Stepwise substitutions in a minibinder against a surface-adhesin protein E-like domain

The target is the surface-adhesin protein E-like domain-containing protein from Pseudomonadota; the sequence shown may be one domain of it.

Target sequence: MIMRMVLVWAVLQIPITGYCSEWIYVTRDTMGDEFFVDRASFEQDEYKIFFRGLRNYSSPEKRFGSFSSVGKFEADCQAGGIRLHQFDYLSGKMGEGEVINSFPITDREWFNPRQGTVGSKQLDVVCFEIGKVSK

Starting binder sequence: ELTEEDLERFLDLIEEEARRDDDDDDDDEEDEEFRRAFEELPILLTFYRLQSGTGDDGISAREVFARLRRRAERHGRRFFRVVRRAIRRLLS

The two are predicted to dock like this:
Amino acid sequence: MIMRMVLVWAVLQIPITGYCSEWIYVTRDTMGDEFFVDRASFEQDEYKIFFRGLRNYSSPEKRFGSFSSVGKFEADCQAGGIRLHQFDYLSGKMGEGEVINSFPITDREWFNPRQGTVGSKQLDVVCFEIGKVSK
Amino acid sequence: ELTEEDLERFLDLIEEEARRDDDDDDDDEEDEEFRRAFEELPILLTFYRLQSGTGDDGISAREVFARLRRRAERHGRRFFRVVRRAIRRLLS
């Protein structure tokens, strides 16, 4: 009886504060790179949403040999805009492994993506997901 | 339009022109500003391409140059000289 309670308690002591990504597939480009958004990363302030976007490289990118990269983006679902705040290169696929390089972005201009682009599709996914929550 | 290969060649030209534009009158603040601007540029060009393009073809040269001009106005004359020289070589 006590040993069974300790086992359940020990399982609950696994760090529940561990970050768990929820990658939603967005699209694939002609190079075979895959793009995702992390539903678990959404931080909403009215019509503006901060979120993590992933690029999963089909082959290691040339600059650092990274297998994936993760950007911290801001969406404006009312204006249809997106901008970049932070960009990290990861040693593993799907945002896993070590951060090889990390770049805070100082030039944070808003961009309204053209229809049919990766940016447009990312924005559509993010803004749709927020709409599901905010009845 | 600028392809992924064009962007890679452009970035190579920028690095080469940055080395050629090494001069003695830079101070620590100008060097740091140039370094930051140079480090961000590949990331921002990729971001712009992903907002403008369709696949590998991706990005209007006019839009790229307009954004680079606004960036040069914020980041100093050295950044502008290097980028302008690299653009001229890319288009030659």
């Amino acid at each position: 009886m006590i040993m069974r309670m300790v086992l359940v308690w020990a399982v609950l002591q696994i760090p529940i504060t561990g970050y768990c990504s929820e990658w939603i597939y967005v699209t694939r480009d002609t190079m075979g790179d895959e793009f995702f958004v992390d539903r678990a990363s959404f931080e909403q302030d009215e019509y503006k949403i901060f979120f993590r976007g992933l690029r999963n490289y089909s082959s290691p990118e040339k600059r650092f040999g990274s297998f994936s990269s993760v950007g911290k983006f801001e969406a404006d679902c009312q204006a249809g805009g997106i901008r970049l705040h932070q960009f990290d290169y990861l040693s593993g696929k799907m945002g896993e492994g070590e951060v090889i390089n990390s770049f805070p972005i100082t030039d944070r201009e808003w961009f309204n993506p053209r229809q049919g682009t990766v940016g447009s599709k990312q924005l559509d996914v993010v803004c749709f997901e927020i709409g599901k929550v905010s009845k | 339009e600028l392809t992924e290969e064009d962007l890679e060649r452009f970035l190579d030209l920028i690095e080469e022109e940055a080395r050629r534009d090494d001069d003695d009158d830079d101070d620590d603040e100008e060097d740091e500003e140039f370094r930051r601007a140079f480090e961000e540029l590949p990331i921002l060009l990729t971001f712009y391409r992903l907002q403008s393009g369709t696949g590998d073809d991706g990005i209007s040269a006019r839009e790229v140059f307009a954004r680079l001009r606004r960036r040069a106005e914020r980041h100093g004359r050295r950044f502008f000289r290097v980028v302008r020289r690299a653009i001229r070589r890319l288009l030659s």

Both the complexes described here and their binding outcomes are computed by models, and none has been measured.

The first candidate carries R36K, Q51E, D56L and R74Q, and is predicted to bind much more weakly than the starting design. In the start, binder Gln51 on helix 2 lies against target Phe111 and Pro113 and pairs backbone to backbone with Arg114. Binder Arg74 on helix 3 forms salt bridges with target Asp107 and Glu109, and Asp56, in a loop, hydrogen-bonds to Thr30. Arg36 has no lasting contact. The candidate yields no dependable placement, so its new contacts cannot be read. Neutral Gln74 cannot form salt bridges, which may contribute, but the four changes are not separated. The start remains the running best.

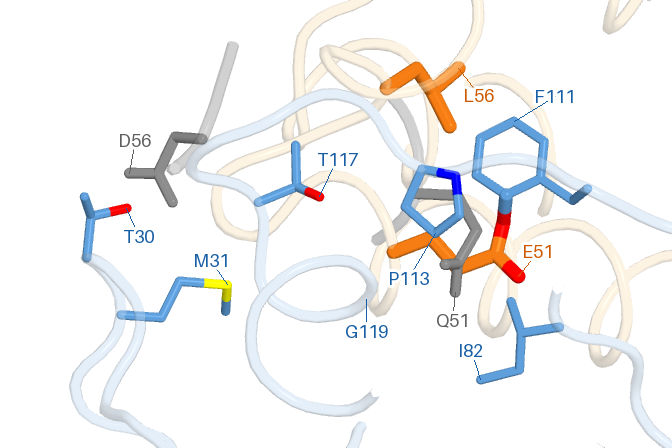
Close-up of Q51E and D56L, with the old side chains in gray, the new ones in orange and target residues, including Phe111, Pro113 and Thr30, in blue. These views use one predicted model apiece and draw its polar contacts as dashes; only those that persist from model to model count as bonds in the text.

The next candidate combines Q51N and S52T, both on helix 2, and its predicted binding is essentially unchanged. Asn51 keeps everything Gln51 had: contact with target Phe111 and Pro113, and the backbone pairing with Arg114. Thr52 touches Phe111 more firmly than Ser52 did, and its backbone gains a hydrogen bond to Arg114. Asn is a shorter relative of Gln with the same polar group, which probably explains why the exchange is tolerated. The start is kept.

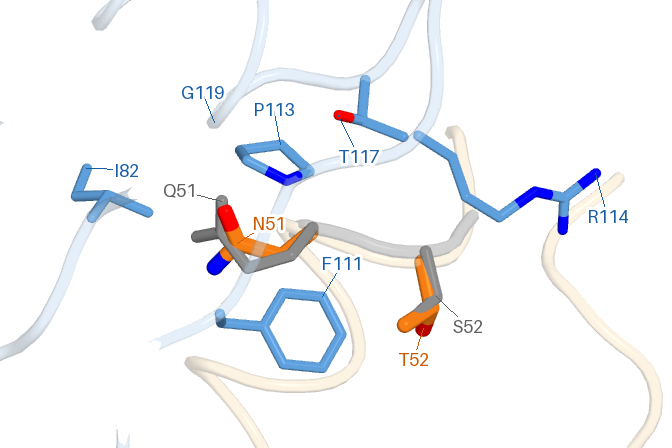
Close-up of Q51N and S52T beside target Phe111, Pro113, Arg114 and Thr117.

With E40M, G55N and E63M, the predicted effect is strongly negative. Binder Glu40, on helix 2, rests on target Ile105 and Thr106 and hydrogen-bonds to the Thr106 side chain and to the backbone of Thr106 and Asp107. Glu63, on helix 3, lies against Phe111, while loop residue Gly55 only grazes Thr30. The model finds no reliable pose for the candidate. Met40 cannot replace the hydrogen bonds of Glu40, a likely part of the loss, though the other two substitutions may share in it. The running best does not change.

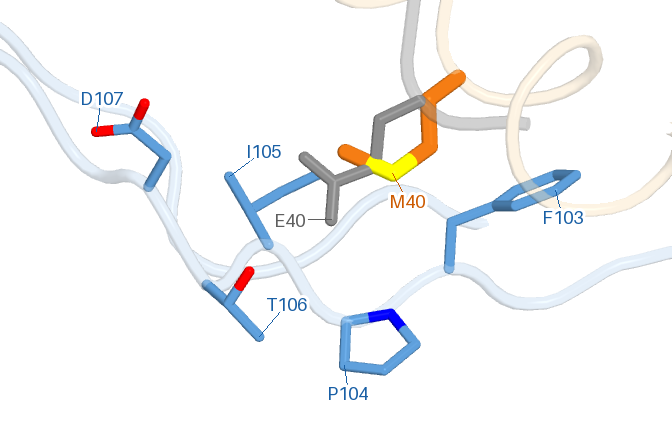
Close-up of E40M, with target Phe103, Pro104, Ile105, Thr106 and Asp107.

R67V, R70W, R71Q and R74A together change four arginines on helix 3, and the modelled interaction gets much weaker. In the running best, Arg67 and Arg70 form salt bridges with target Glu109, Arg71 with Asp107, and Arg74 with both acids; Arg67 also lies against Phe111. No trustworthy arrangement emerges for the candidate. Removing four positive charges opposite two acidic residues plausibly accounts for much of this, although the trial cannot say which arginine matters most. The start stays in place.

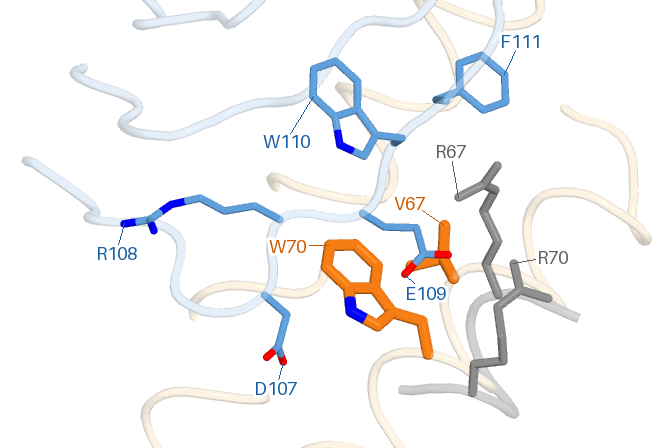
Close-up of R67V and R70W, with target Asp107, Arg108, Glu109, Trp110 and Phe111.

The candidate with E8R, T46I, E63S and R71G is predicted to bind far more weakly. Binder Glu8, on helix 1, makes a salt bridge with target Lys62; Thr46, on helix 2, is only lightly in touch with Arg55; Glu63 lies against Phe111; and Arg71 is paired with Asp107. The new complex is not modelled with confidence. Arg8 would set positive charge against positive Lys62, and Gly71 has no side chain to meet Asp107, so lost charge pairing is a reasonable inference. The substitutions are not carried forward.

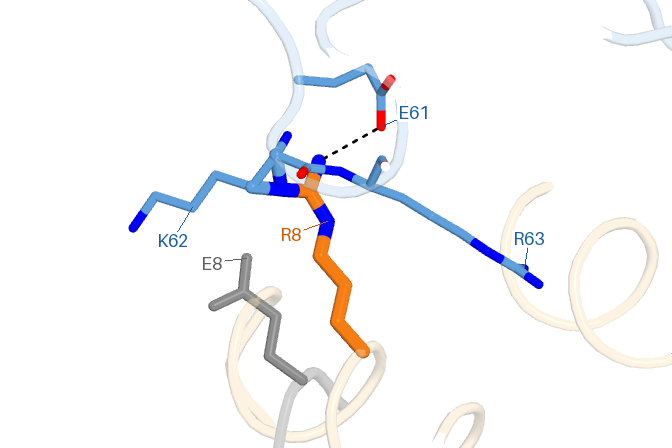
Close-up of E8R, with target Glu61, Lys62 and Arg63.

E39N and G53M give a candidate with weaker predicted binding, a plain loss rather than a large one. Through its backbone, binder Glu39 hydrogen-bonds to target Arg63, and it also rests on Phe103. Asn39 loses the hydrogen bond and keeps only a faint contact with Phe103. Met53, in the loop after helix 2, adds a light touch on Val118 to the one Gly53 had on Thr117. Elsewhere, Gln51 loses its backbone pairing with Arg114, while Arg71 gains a hydrogen bond to the backbone of Asp107. Loss of negative charge near Arg63 may contribute. The start is retained.

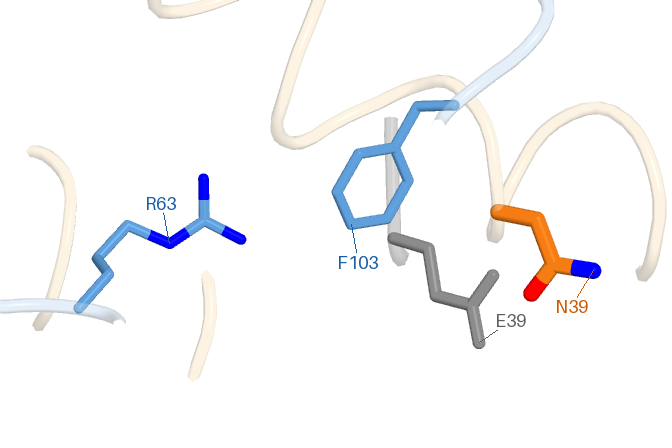
Close-up of E39N, with target Arg63 and Phe103.

For L7V, L50A, S52T and G53E, the predicted effect is negative. Binder Leu50, on helix 2, sits against target Phe35 and Val118 and pairs through its backbone with Val118 and Gly119; Ala50 keeps only Phe35. Residue 7, on helix 1, has no lasting contact either way, Thr52 touches Phe111 more firmly, and Glu53 still just reaches Thr117. Glu39 also loses its backbone hydrogen bond to Arg63. The smaller Ala side chain probably fills the site less well, but the losses are spread across the interface. The running best is unchanged.

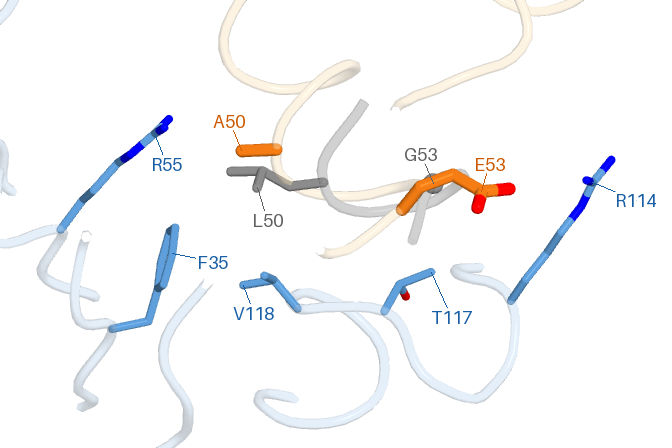
Close-up of L50A and G53E, with target Phe35, Arg55, Arg114, Thr117 and Val118.

L44Y, on helix 2, is paired with R71A, on helix 3, and this candidate is predicted to bind much more weakly. Both original residues meet target Asp107: Leu44 by contact, Arg71 by contact and a salt bridge. The substituted complex has no dependable pose. Ala71 cannot supply the positive charge that Asp107 faces, a likely factor, but the effect of the bulkier Tyr44 is not isolated. The start persists.

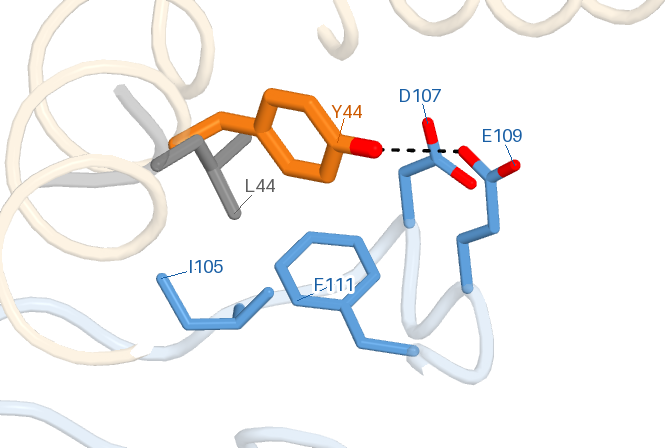
Close-up of L44Y, with target Ile105, Asp107, Glu109 and Phe111.

E40S, Y48A and R74Q form the next candidate, and its modelled interaction is far weaker. Glu40 contributes its hydrogen bonds around target Thr106, Arg74 its salt bridges with Asp107 and Glu109, and Tyr48, on helix 2, a slight contact with Glu109 and Phe111. The model does not settle on a placement it trusts. Ser40 is shorter and uncharged, and Gln74 is neutral, so both probably serve this polar stretch less well. Their shares cannot be divided. Nothing is carried forward.

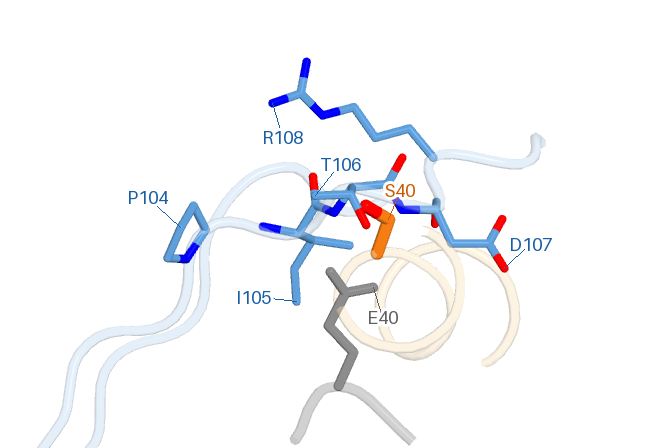
Close-up of E40S laid onto the earlier design's pose, with target Pro104, Ile105, Thr106, Asp107 and Arg108.

The candidate with E39D, Y48M, Q51N and D57G is predicted to bind more tightly, and it becomes the running best with all four substitutions. Asp39 preserves both the backbone hydrogen bond to target Arg63 and the contact with Phe103. Asn51 keeps the contacts of Gln51, and Gly57, in the loop, touches nothing lasting. The visible gain is at position 48, where Met48 rests firmly on Phe111. A flexible, nonpolar side chain against an aromatic ring may help, but the trial does not isolate it.

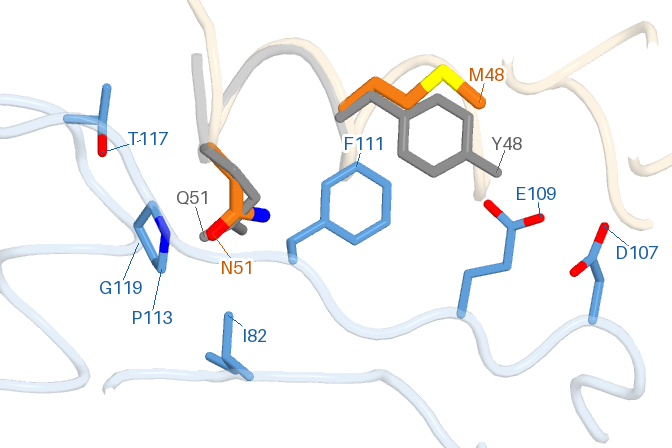
Close-up of Y48M and Q51N, with target Asp107, Glu109, Phe111 and Pro113.

Made on this new background, T46Y, F47N, R67Y and R71W are predicted to weaken binding. Binder Phe47, on helix 2, fills a patch of target Phe73, Ile82, Arg83, Leu84 and Phe111, whereas Asn47 makes only slight contacts with Phe73, Leu84 and Phe87. Tyr67 and Trp71 still touch Glu109 and Asp107, respectively, but the salt bridges of both arginines are gone. Tyr46 has no lasting contact. Polar Asn47 is probably a poor match for a largely nonpolar patch, though the lost charges may count as much. The running best holds.

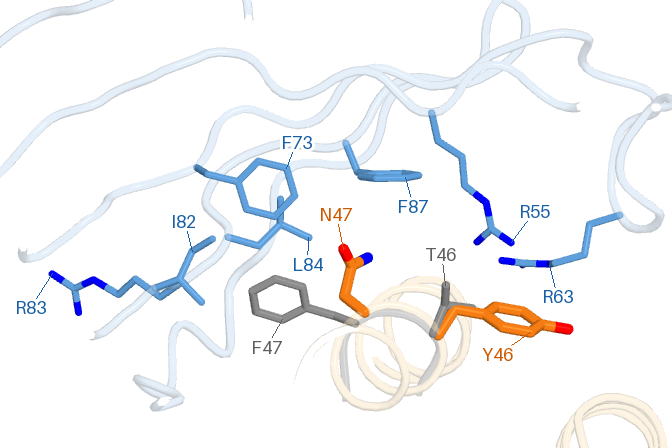
Close-up of T46Y and F47N, with target Arg55, Phe73, Ile82, Arg83, Leu84 and Phe87.

D39Q and E40D affect neighboring positions on helix 2, and the predicted effect is negative. Gln39 loses the backbone hydrogen bond to target Arg63 and most of its contact with Phe103. Asp40 keeps its hydrogen bonds to Thr106 but loses the one to the backbone of Asp107 and the closer contact with Ile105 and Thr106. Asp is one carbon shorter than Glu, which may explain the reduced reach. The two effects remain entangled, and neither substitution is kept.

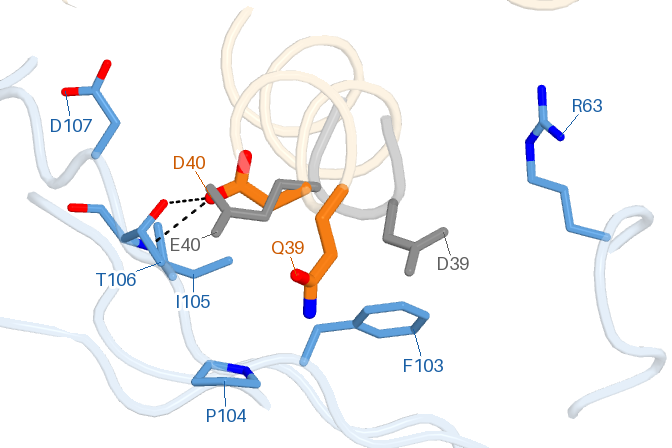
Close-up of D39Q and E40D, with target Arg63, Phe103, Ile105, Thr106 and Asp107.

E4V, F47L and G53E produce a candidate predicted to bind more tightly, and all three join the running best. Val4, on helix 1, gives up the contact Glu4 had with target Met31. Leu47 still covers Phe73, Leu84 and Phe111 but leaves Ile82 and Arg83, and Glu53 lightly touches Arg114 as well as Thr117. Ile43 loses its contact with Tyr89. The contacts shrink overall, so they do not explain the gain; they show only that nonpolar Leu47 remains compatible with the patch.

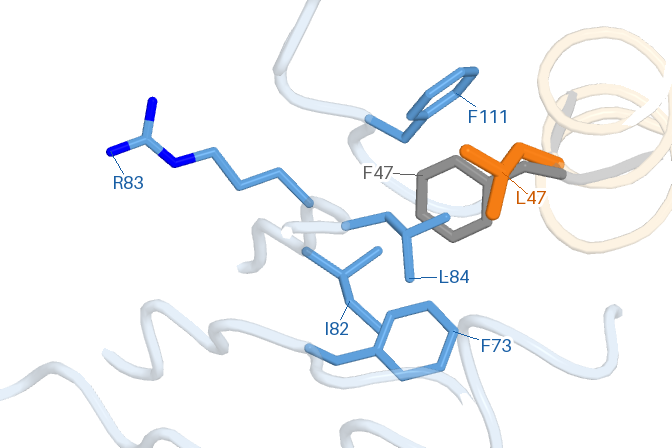
Close-up of F47L, with target Phe73, Ile82, Arg83, Leu84 and Phe111.

R36Q, on helix 2, and H75V, on helix 3, come next; the modelled interaction gets stronger, and both are carried forward. Gln36 touches target Thr106 as slightly as Arg36 did. Val75 loses the hydrogen bond His75 made to Asp107, and Arg71 loses its salt bridge there. In turn, Arg67 gains a salt bridge with Asp107 and a hydrogen bond to the backbone of Glu109. This rearranged charge pairing may underlie the improvement, but neither substitution is tested alone.

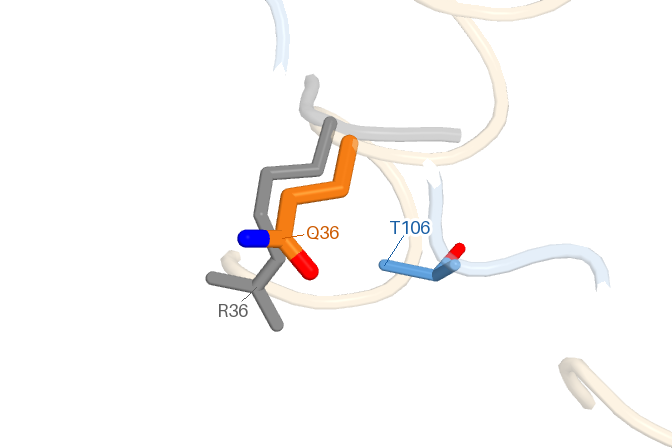
Close-up of R36Q, with target Thr106.

On the updated background, D39Q and E40D return, now with L50A, and the candidate is predicted to bind much more weakly. At stake are Asp39's contacts with target Arg63 and Phe103, Glu40's hydrogen bonds to Thr106, and Leu50's place against Phe35 and Val118. No reliable pose results. Shortening two side chains and removing a negative charge plausibly weakens several contacts at once, without showing which loss dominates. The running best stands.

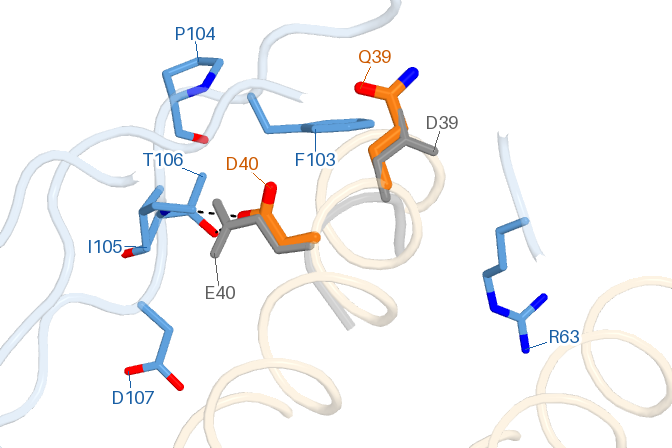
Close-up of D39Q and E40D, with target Arg63, Phe103, Pro104, Ile105, Thr106 and Asp107.

With P42L and L50A, both on helix 2, predicted binding is again much weaker, this time in a complex whose contacts can be read. Leu42 still rests on target Arg63, as Pro42 did. Ala50 loses Phe35, the side-chain contact with Val118 and the backbone pairing with Gly119. Asp39 and Asn51 also lose their backbone hydrogen bonds, although Ile43 regains Tyr89. The small Ala probably leaves the nonpolar site underfilled, but a contribution from P42L cannot be excluded. Neither is adopted.

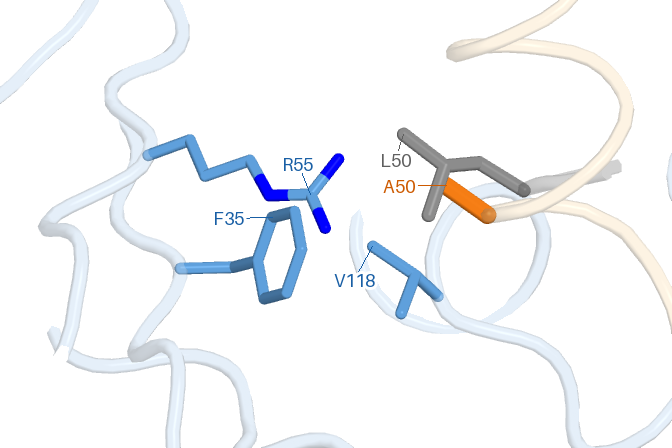
Close-up of L50A, with target Phe35, Arg55 and Val118.

E40D and M48F make a candidate whose predicted effect is strongly negative. Glu40 contacts target Ile105 and Thr106, with hydrogen bonds to Thr106, and Met48 lies on Phe111. The model gives no confident placement for the pair. Shorter Asp40 may reach less well, and rigid, bulkier Phe48 may fit less easily than Met, but the trial does not distinguish them. The running best remains.

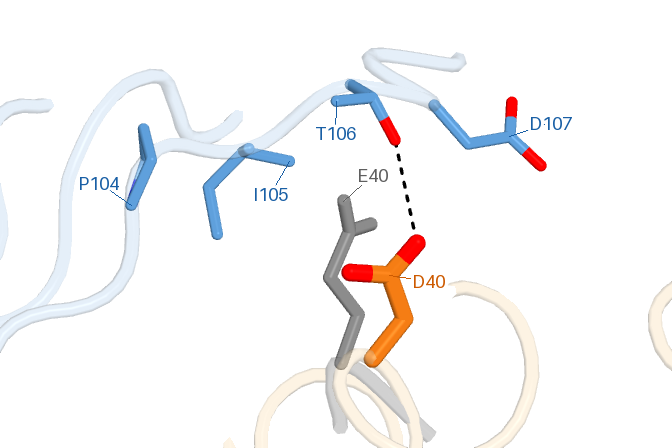
Close-up of E40D, with target Pro104, Ile105, Thr106 and Asp107.

P42F, L47F and R74A are predicted to weaken binding greatly. Phe42 still meets target Arg63, and Phe47 regains contact with Ile82 and Arg83 while keeping Phe73, Leu84 and Phe111. Ala74, however, has no lasting contact, so the salt bridges to Asp107 and Glu109 disappear. Asp39 also loses its backbone hydrogen bond to Arg63. Loss of positive charge at position 74 is a plausible contributor, but the three substitutions are not separated.

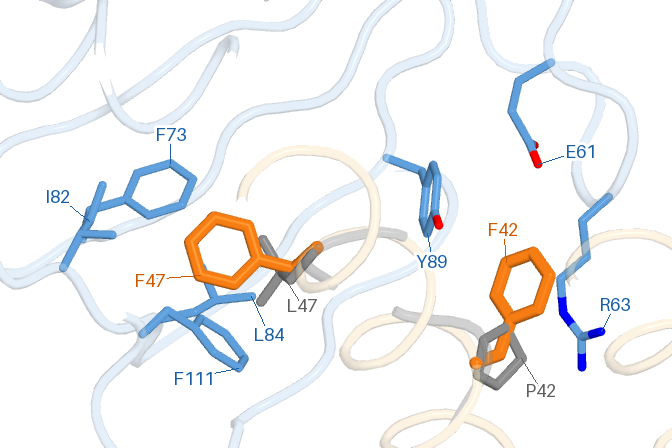
Close-up of P42F and L47F, with target Glu61, Arg63, Phe73, Ile82, Leu84 and Phe111.

The overall best is therefore the candidate that added R36Q and H75V. It also carries E4V, E39D, F47L, Y48M, Q51N, G53E and D57G, and is predicted to bind far more tightly than the start.

Final binder sequence: ELTVEDLERFLDLIEEEARRDDDDDDDDEEDEEFRQAFDELPILLTLMRLNSETGDGGISAREVFARLRRRAERVGRRFFRVVRRAIRRLLS

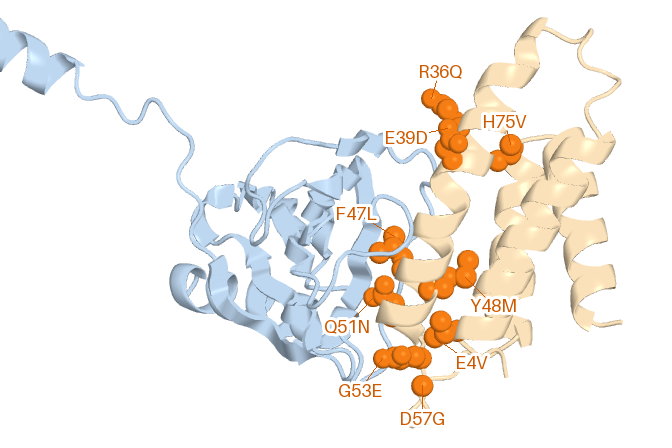
The whole final complex, with the target in pale blue, the binder in pale orange and side chains that differ from the start as orange spheres.

Taken together, the predictions favor a binder that meets this target with two kinds of surface. Helix 3 should present positive charge to target Asp107 and Glu109: every candidate that replaces Arg67, Arg70, Arg71 or Arg74 scores lower, though always alongside other changes. Helix 2 should offer nonpolar side chains: Leu at 50 for Phe35 and Val118, Leu or Phe at 47 for the patch around Phe73 and Leu84, and Met at 48 for Phe111. Glu40 is best left alone, since Met, Ser and Asp all appear only in weaker candidates. An acidic residue suits position 39, near Arg63, where Asn and Gln accompany losses; position 51 accepts Asn or Gln. On helix 1, Glu8 suits Lys62, though its reversal is tested only in combination. What to avoid, with the same caution about combined changes, is neutralizing the helix 3 arginines, trimming Leu50 to Ala, or placing a polar residue at 47.